Side-chain requirements of a nanobody modelled against a halobacterial TrmB family regulator

The starting design is a nanobody of 118 residues, modelled with all three of its complementarity-determining regions (CDRs) against a largely helical face of a TrmB family transcriptional regulator from Halobacteria. Nothing here rests on measurement: every structure and every effect is predicted.

Target sequence: MSQQLLTRAANETKPEIPTELDSTSSKLVYLYLRASGSCTIDELQASLDMQKISLYPLLKSLSKKGLVEGEGETYHLAS

Starting design: EVQLVESGGGLVQPGGSLTLSCAASGFTFPILYSAWYRQAPGKKRELVAGVFDSGTLLYMDSVKGRFTISRDNAKNSVYLQMNSLRAEDTAVYYCAAASRGGRLIMYWGQGTLVTVSS

The two are predicted to dock like this:
Amino acid sequence: MSQQLLTRAANETKPEIPTELDSTSSKLVYLYLRASGSCTIDELQASLDMQKISLYPLLKSLSKKGLVEGEGETYHLAS
Amino acid sequence: EVQLVESGGGLVQPGGSLTLSCAASGFTFPILYSAWYRQAPGKKRELVAGVFDSGTLLYMDSVKGRFTISRDNAKNSVYLQMNSLRAEDTAVYYCAAASRGGRLIMYWGQGTLVTVSS
Repeated sequence: MSQQLLTRAANETKPEIPTELDSTSSKLVYLYLRASGSCTIDELQASLDMQKISLYPLLKSLSKKGLVEGEGETYHLAS
Repeated sequence: EVQLVESGGGLVQPGGSLTLSCAASGFTFPILYSAWYRQAPGKKRELVAGVFDSGTLLYMDSVKGRFTISRDNAKNSVYLQMNSLRAEDTAVYYCAAASRGGRLIMYWGQGTLVTVSS
């Protein structure tokens, strides 16, 4: 099952992240919100070096899955 | 070529301490996230601690107050100070880092074994 593959391959495998999150970007957004409690879209853009055009659909997807909640420009993990 | 090389694993008695080190090389773009994960026999790999480029920290609850993650950007290294070690901390510990170079990519080290045994 490929510890070698996982250790050489870019992007993969998070045990404590919801399994429906399969991209590095979605995993890191989730982890950042878990660490920070809440943050704005601007903070996510700056901290993760992601464009807003990529973040908005990703945050919408996370919200649809019940993982993230947004209030205005601020996002946090759903409880 | 991107490489993450862990060191510092070994055998230690319960209540002891170890410092794990991870040296990063070959990154063309800034490291945005560095972390330690661990995998115990028969268990899934789990996050232990992480640090974002912003300085924001993340710890799993069972290690909070016992483990400390830190970075030395001048040496391109990340550390895990593990104090008050318990038998349940026995695992292979992996260094991980995320870097941007057009896409956000996660890289992994080979792992270093930590055994906590009386």

Residues are numbered sequentially along each chain, without an antibody numbering scheme. In CDR1, binder L32 rests on target L48, and binder Y33 on target L28 and L31. In CDR2, F52 lies against the target's L31, Y32 and L48, T56 against its A35, and L58 against its L31, R34 and A35. In CDR3, R100 meets target D49, while L104 covers target T24, S25 and L28. Each mutant is made from and compared with the working design, the best sequence up to that point.

What R100->H + M106->Y does to predicted binding is weaken it. In the starting design, R100 lies against target D49 and M106 only grazes target T24 and L28. Histidine is shorter than arginine and mostly uncharged, so it may suit the aspartate less well, while tyrosine adds bulk at the edge of the site. The mutant cannot be placed reliably, and the two effects cannot be separated.

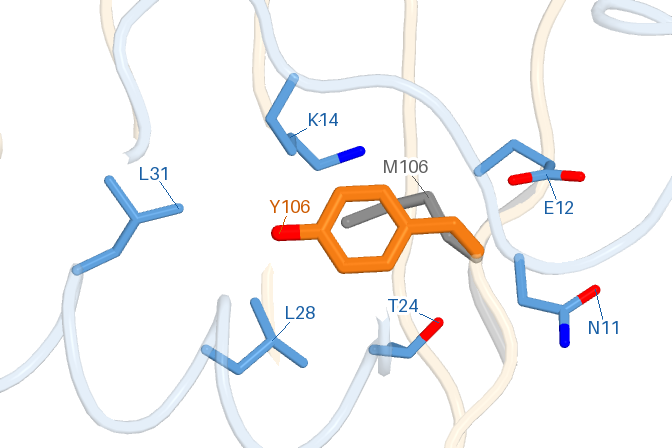
M106->Y laid onto the starting pose near target T24, L28 and L31, with the old side chain gray, the new one orange and target residues blue. These views use one predicted model apiece and draw its polar contacts as dashes; the text goes by what most predictions agree on, which may be fewer bonds.

In the F52->W mutant, the predicted bond with the target is stronger than in the working design. The larger ring keeps target L31 and Y32 and exchanges L48 for A35, and the binder's framework residue L47 comes to rest on target L31. A broader aromatic surface plausibly covers this hydrophobic stretch of helix more fully. This mutant becomes the working design.

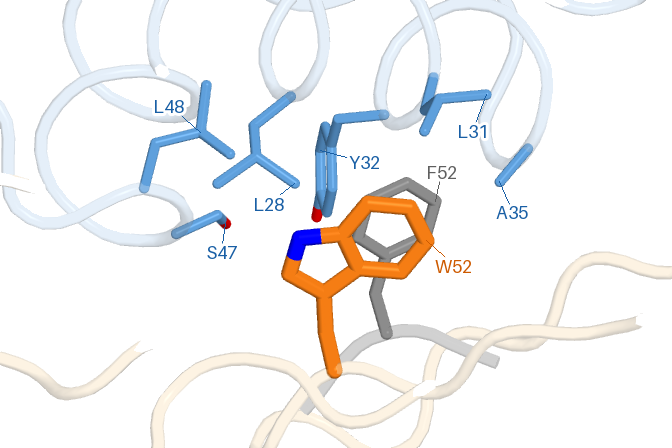
F52->W among target L31, Y32, A35 and L48.

The predicted effect of T56->R + R100->T on binding is strongly negative. In the working design, T56 touches target Y32 and A35, while R100 forms a salt bridge with target D49 and a hydrogen bond to the backbone of target A46. No dependable pose emerges for the mutant. Threonine cannot supply the salt bridge, and arginine at 56 brings a long, charged chain to a mostly nonpolar patch, so either replacement could be responsible.

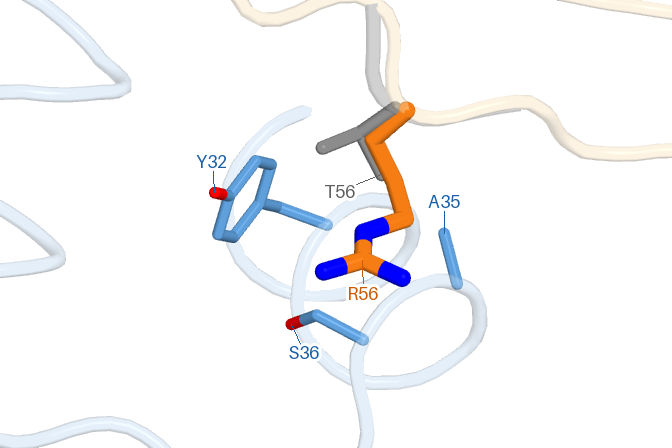
T56->R laid onto the working design's pose, beside target Y32, A35 and S36.

For L32->I + M106->E, the prediction is much weaker binding than in the working design. Binder L32 had rested on target L48, and M106 had brushed target T24 and L28, but the mutant's position is uncertain. Isoleucine is a conservative replacement, whereas glutamate puts a charge near a target leucine, making it the likelier cause on chemical grounds.

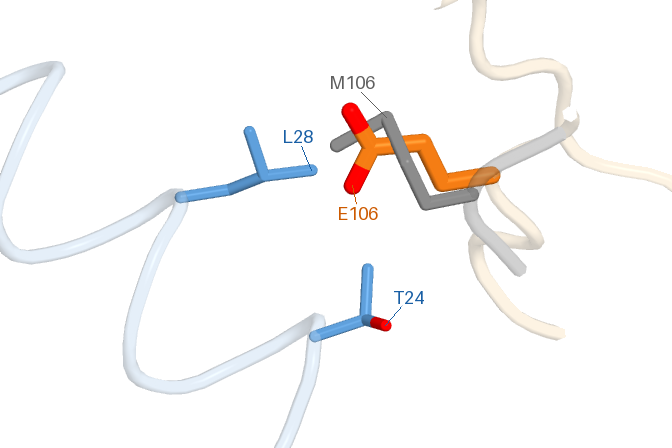
M106->E overlaid on the earlier pose, with target T24 and L28.

What T56->W + R100->Y is expected to do to binding is weaken it greatly. Tyrosine lacks the charge with which R100 pairs with target D49, and tryptophan may be too large for the place T56 occupies beside target Y32 and A35. Without a trustworthy model of this complex, both explanations remain inferences.

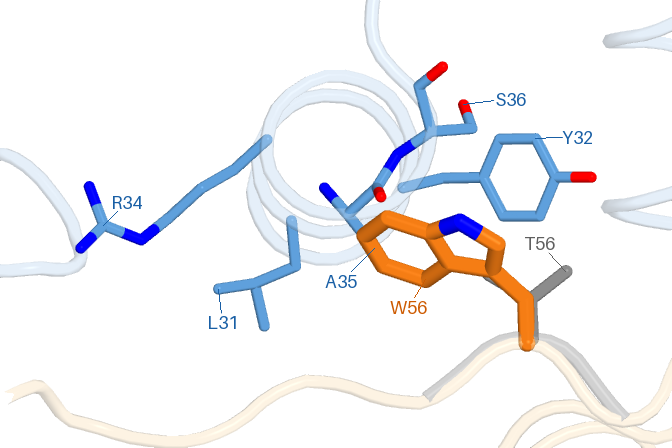
T56->W superimposed on the earlier pose, near target Y32, R34, A35 and S36.

In the W52->S + L58->Y mutant, the computed association is far weaker than in the working design. Binder W52 and L58 together cover target L31, Y32, R34 and A35, and the mutant has no well-defined placement. Serine gives up most of the nonpolar surface at 52, and a rigid tyrosine may not fit where leucine lay along the helix.

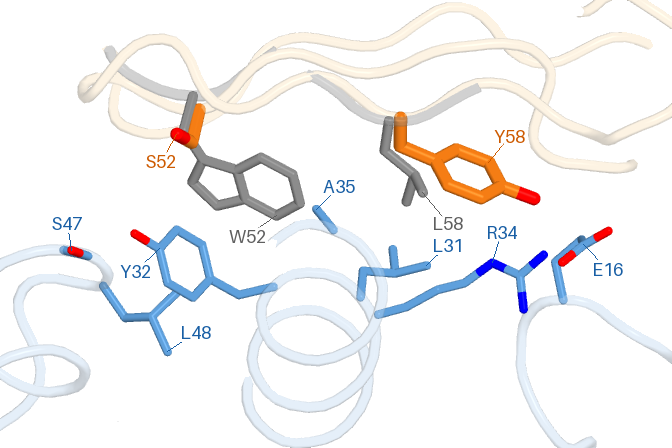
W52->S + L58->Y laid onto the earlier pose, facing target L31, Y32, R34 and A35.

The modelled effect of L104->I on binding is negative. In the working design, this CDR3 leucine touches target T24, S25, L28 and M50. Isoleucine keeps all but S25, and the binder shifts. Since the two side chains are equal in size and similarly hydrophobic, the loss probably reflects shape, with isoleucine branching closer to the backbone.

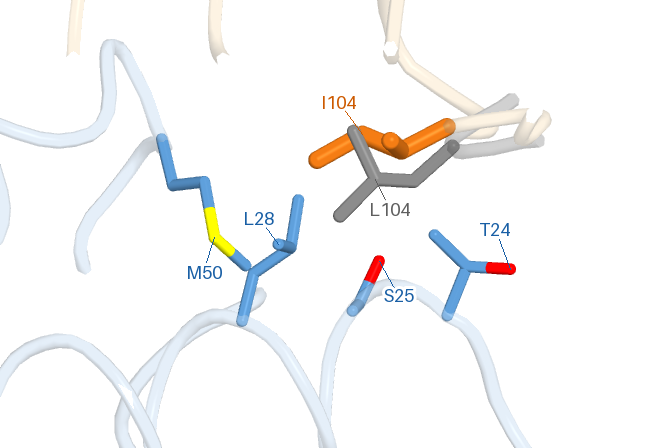
L104->I near target T24, S25, L28 and M50, with the old binder laid onto the new pose.

For L104->Y, the call is a large loss of predicted binding. The binder adopts a different pose, in which the tyrosine leaves the patch that leucine covered and instead makes a backbone hydrogen bond with target S47. In this sequence, which carries W52 and T56, the larger ring is apparently not accommodated in the original arrangement.

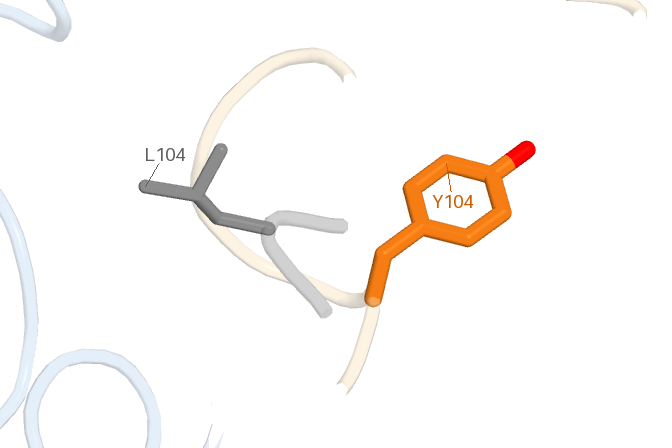
L104->Y with the old binder laid onto the new pose and no target residue close enough to draw.

What L58->V + R100->Y does to modelled binding is weaken it severely. Valine has less reach than the leucine that spans target L31, R34 and A35, and tyrosine again removes the charge opposite target D49. The mutant yields no reliable pose. Each loss of R100 so far is unfavorable, although each comes with a second replacement.

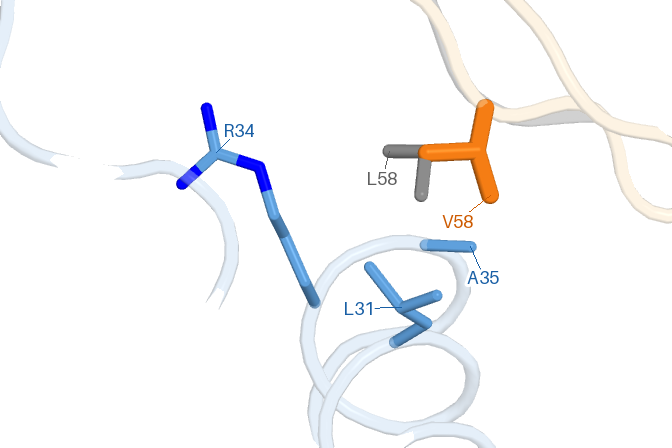
L58->V overlaid on the earlier pose, beside target L31, R34 and A35.

In the W52->F + D53->K mutant, binding is predicted to be stronger than in the working design. The restored phenylalanine trades target A35 for L48, and K53 lightly touches target A46 and S47, where the aspartate had no steady contact. Binder L32 gains target D49 and binder Y33 gains target L31, while the contacts of binder L47 with target L31 and binder T56 with target Y32 disappear. This mutant becomes the working design. It differs from the start only by D53->K, so its advantage over the start belongs to that replacement. Such light contact explains little, but a positive charge may be more welcome than a negative one in the neighborhood of target D49.

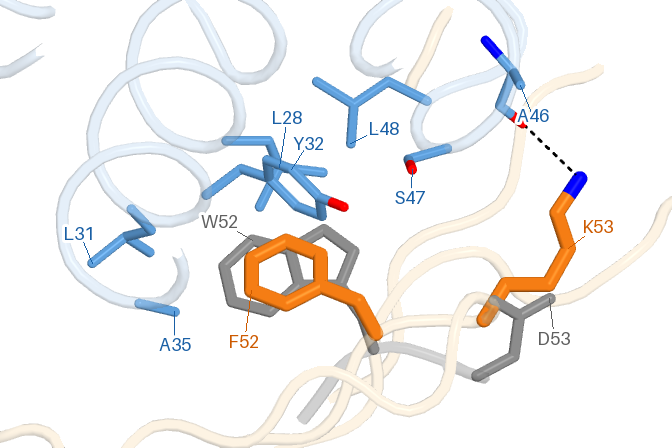
W52->F + D53->K with target L31, Y32, A35, A46, S47 and L48.

The expected effect of L32->I on binding is roughly neutral. Isoleucine keeps target L48 and D49 and adds L28. Elsewhere, binder K53 settles against target S47, and binder T56 touches and hydrogen bonds to target Y32. These additional contacts bring no clear benefit, and the working design retains leucine.

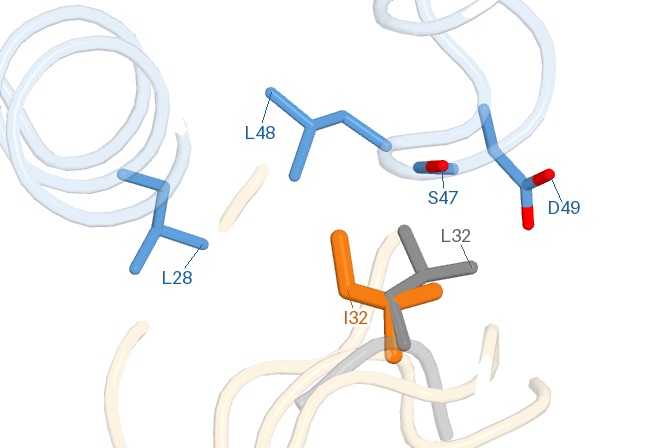
L32->I beside target L28, S47, L48 and D49.

With F52->M + L58->N, predicted binding falls far below that of the working design. F52 had lain against target L31, Y32 and L48, and L58 against target L31, R34 and A35, whereas the mutant has no convincing placement. A flexible chain in place of the ring and a polar amide in place of leucine probably erode the hydrophobic face of CDR2, in unknown proportions.

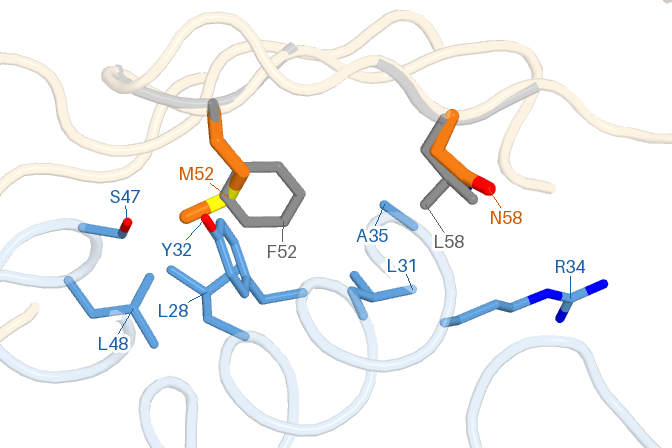
F52->M + L58->N laid onto the earlier pose, near target L31, Y32, R34, A35 and L48.

What T56->I + L104->Y does to predicted binding is strengthen it. Where threonine touched only target A35, I56 lies across Y32, A35 and S36. Y104 keeps the leucine's contacts with target T24, S25 and L28, adds M50, and hydrogen bonds to the target backbone at L48, D49 and M50. Binder L47 also gains target E16, while binder L32 loses target D49. Tyrosine seems suited to a site that offers both nonpolar surface for its ring and exposed backbone for its hydroxyl. Yet L104->Y alone was strongly unfavorable alongside W52, D53 and T56, so its fit appears to depend on the rest of the binder. Both replacements are carried forward in the working design.

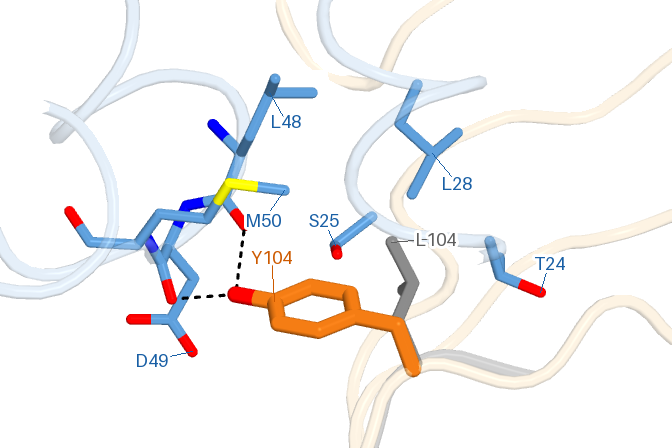
L104->Y among target T24, S25, L28, L48, D49 and M50.

In the M106->E mutant, the modelled interaction is far weaker than in the working design. Methionine only skims target T24, and glutamate makes no steady contact, but the binder shifts. Its L32 loses target L48, and its Y33 loses target L28 and L31. Like charges also approach each other, binder D61 against target E16 and binder K64 near target R34. A residue with almost no direct contact can thus matter, perhaps by supporting CDR3 or by keeping the rim of the interface uncharged.

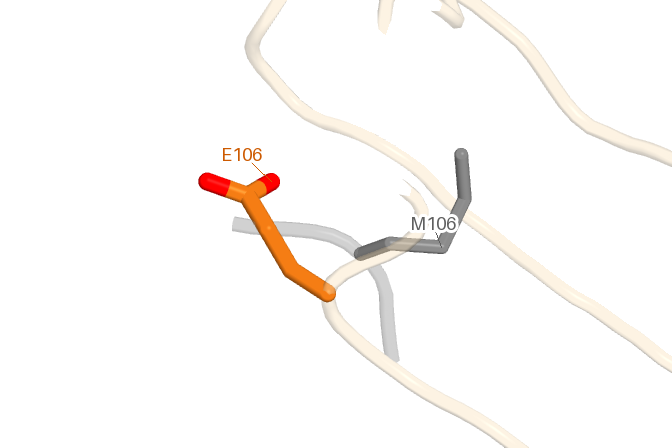
M106->E with the old binder laid onto the new pose and no target residue within drawing distance.

The computed effect of L32->V + Y104->L on binding is about neutral. Valine keeps target L48 and adds D49. Leucine retains only target T24 and M50, giving up the tyrosine's hydrogen bonds, and binder A98 loses target L28. In possible compensation, binder K53 forms a salt bridge with target D49, hydrogen bonds to the backbone of target A46 and rests on target S47. Tyrosine at 104 is therefore dispensable in this setting, though the working design stays as it is.

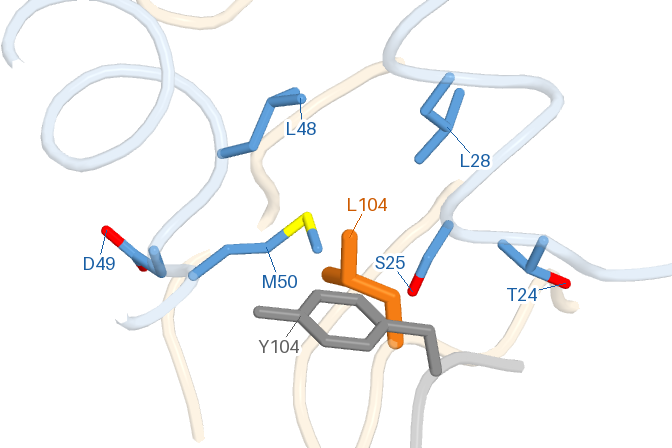
Y104->L with target T24, S25, L28 and the stretch from L48 to M50.

For I56->D, the prediction is weaker binding than in the working design. Isoleucine had covered target Y32, A35 and S36. The aspartate, in a different pose, touches target K14 and L31 and forms a salt bridge with target R34. The new charge pair apparently does not repay the loss of the original nonpolar fit.

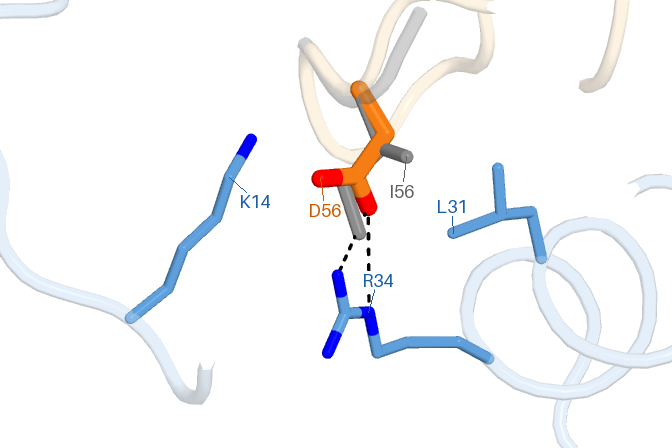
I56->D near target K14, L31 and R34, with the old binder laid onto the new pose.

What F52->K + A98->V does to expected binding is weaken it sharply. In the working design, F52 sits among target L31, Y32, A35 and L48, and A98 of CDR3 touches target L28. Lysine would bring a charge into that hydrophobic cluster, and valine might crowd target L28, but the mutant's pose is too uncertain to confirm either idea.

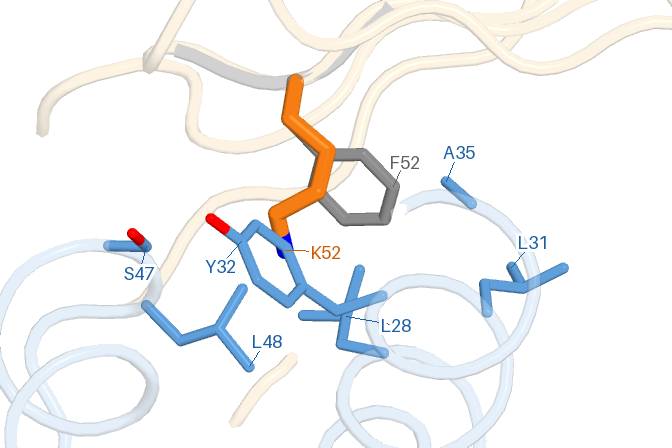
F52->K superimposed on the earlier pose, among target L31, Y32, A35 and L48.

In the F52->V + Y104->F mutant, the predicted hold on the target is far weaker than in the working design, and no credible pose is found. Valine probably cannot span the distance from target L31 to L48, and phenylalanine lacks the hydroxyl with which Y104 reaches the target backbone. Since leucine at 104 was tolerated without that hydroxyl, suspicion falls more on position 52, although this pair does not isolate it.

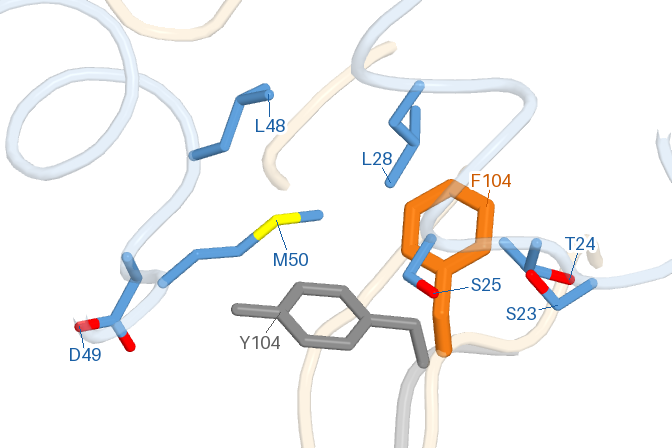
Y104->F laid onto the earlier pose, near target T24, S25, L28, L48, D49 and M50.

The predicted effect of Y33->S + A98->S on binding is strongly negative. Binder Y33 and A98 both lie against target L28, with Y33 also covering target L31. The mutant cannot be positioned with confidence. Two small polar side chains would presumably leave these leucines poorly covered.

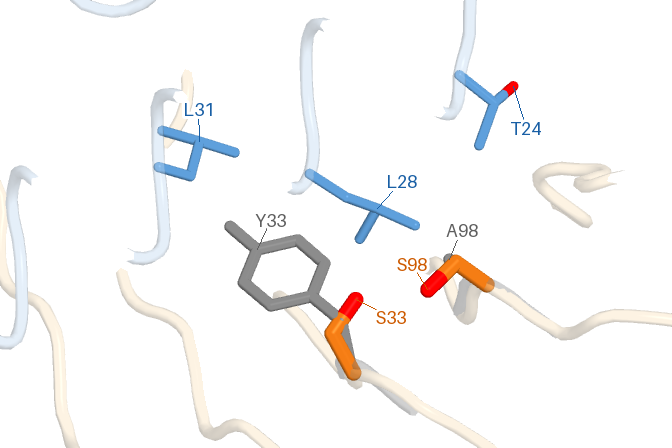
Y33->S + A98->S with target T24, L28 and L31.

The best design overall is the starting sequence with D53->K + T56->I + L104->Y. It is predicted to bind far better than the start, and its interface is modelled with moderate confidence.

Final design: EVQLVESGGGLVQPGGSLTLSCAASGFTFPILYSAWYRQAPGKKRELVAGVFKSGILLYMDSVKGRFTISRDNAKNSVYLQMNSLRAEDTAVYYCAAASRGGRYIMYWGQGTLVTVSS

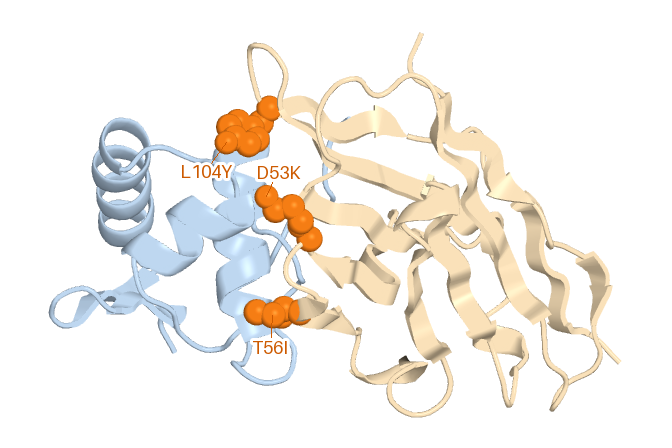
The whole final complex, with the target pale blue, the binder pale orange and the side chains that differ from the start as orange spheres.

The predictions favor a binder that covers the target's L28, L31, Y32, A35 and L48 with hydrophobic side chains. On the binder, this means an aromatic ring at 52, where both phenylalanine and tryptophan serve, and a medium-sized nonpolar residue such as isoleucine at 56. Y33, L58 and A98 are best retained, although they were altered only in pairs, while position 32 appears to tolerate leucine, isoleucine or valine. Toward target D49, the models favor positive charge, with arginine kept at 100 and lysine replacing aspartate at 53. Position 104 accepts leucine, or tyrosine in the company of F52, K53 and I56, where it can reach the target backbone from L48 to M50.

The same predictions argue against acidic residues at binder positions 56 and 106 and against isoleucine at 104. With less certainty, because the evidence comes from paired replacements, they also disfavor a nonaromatic residue at 52, a very large one at 56 and the removal of R100. M106 is worth keeping despite its slight contact with the target.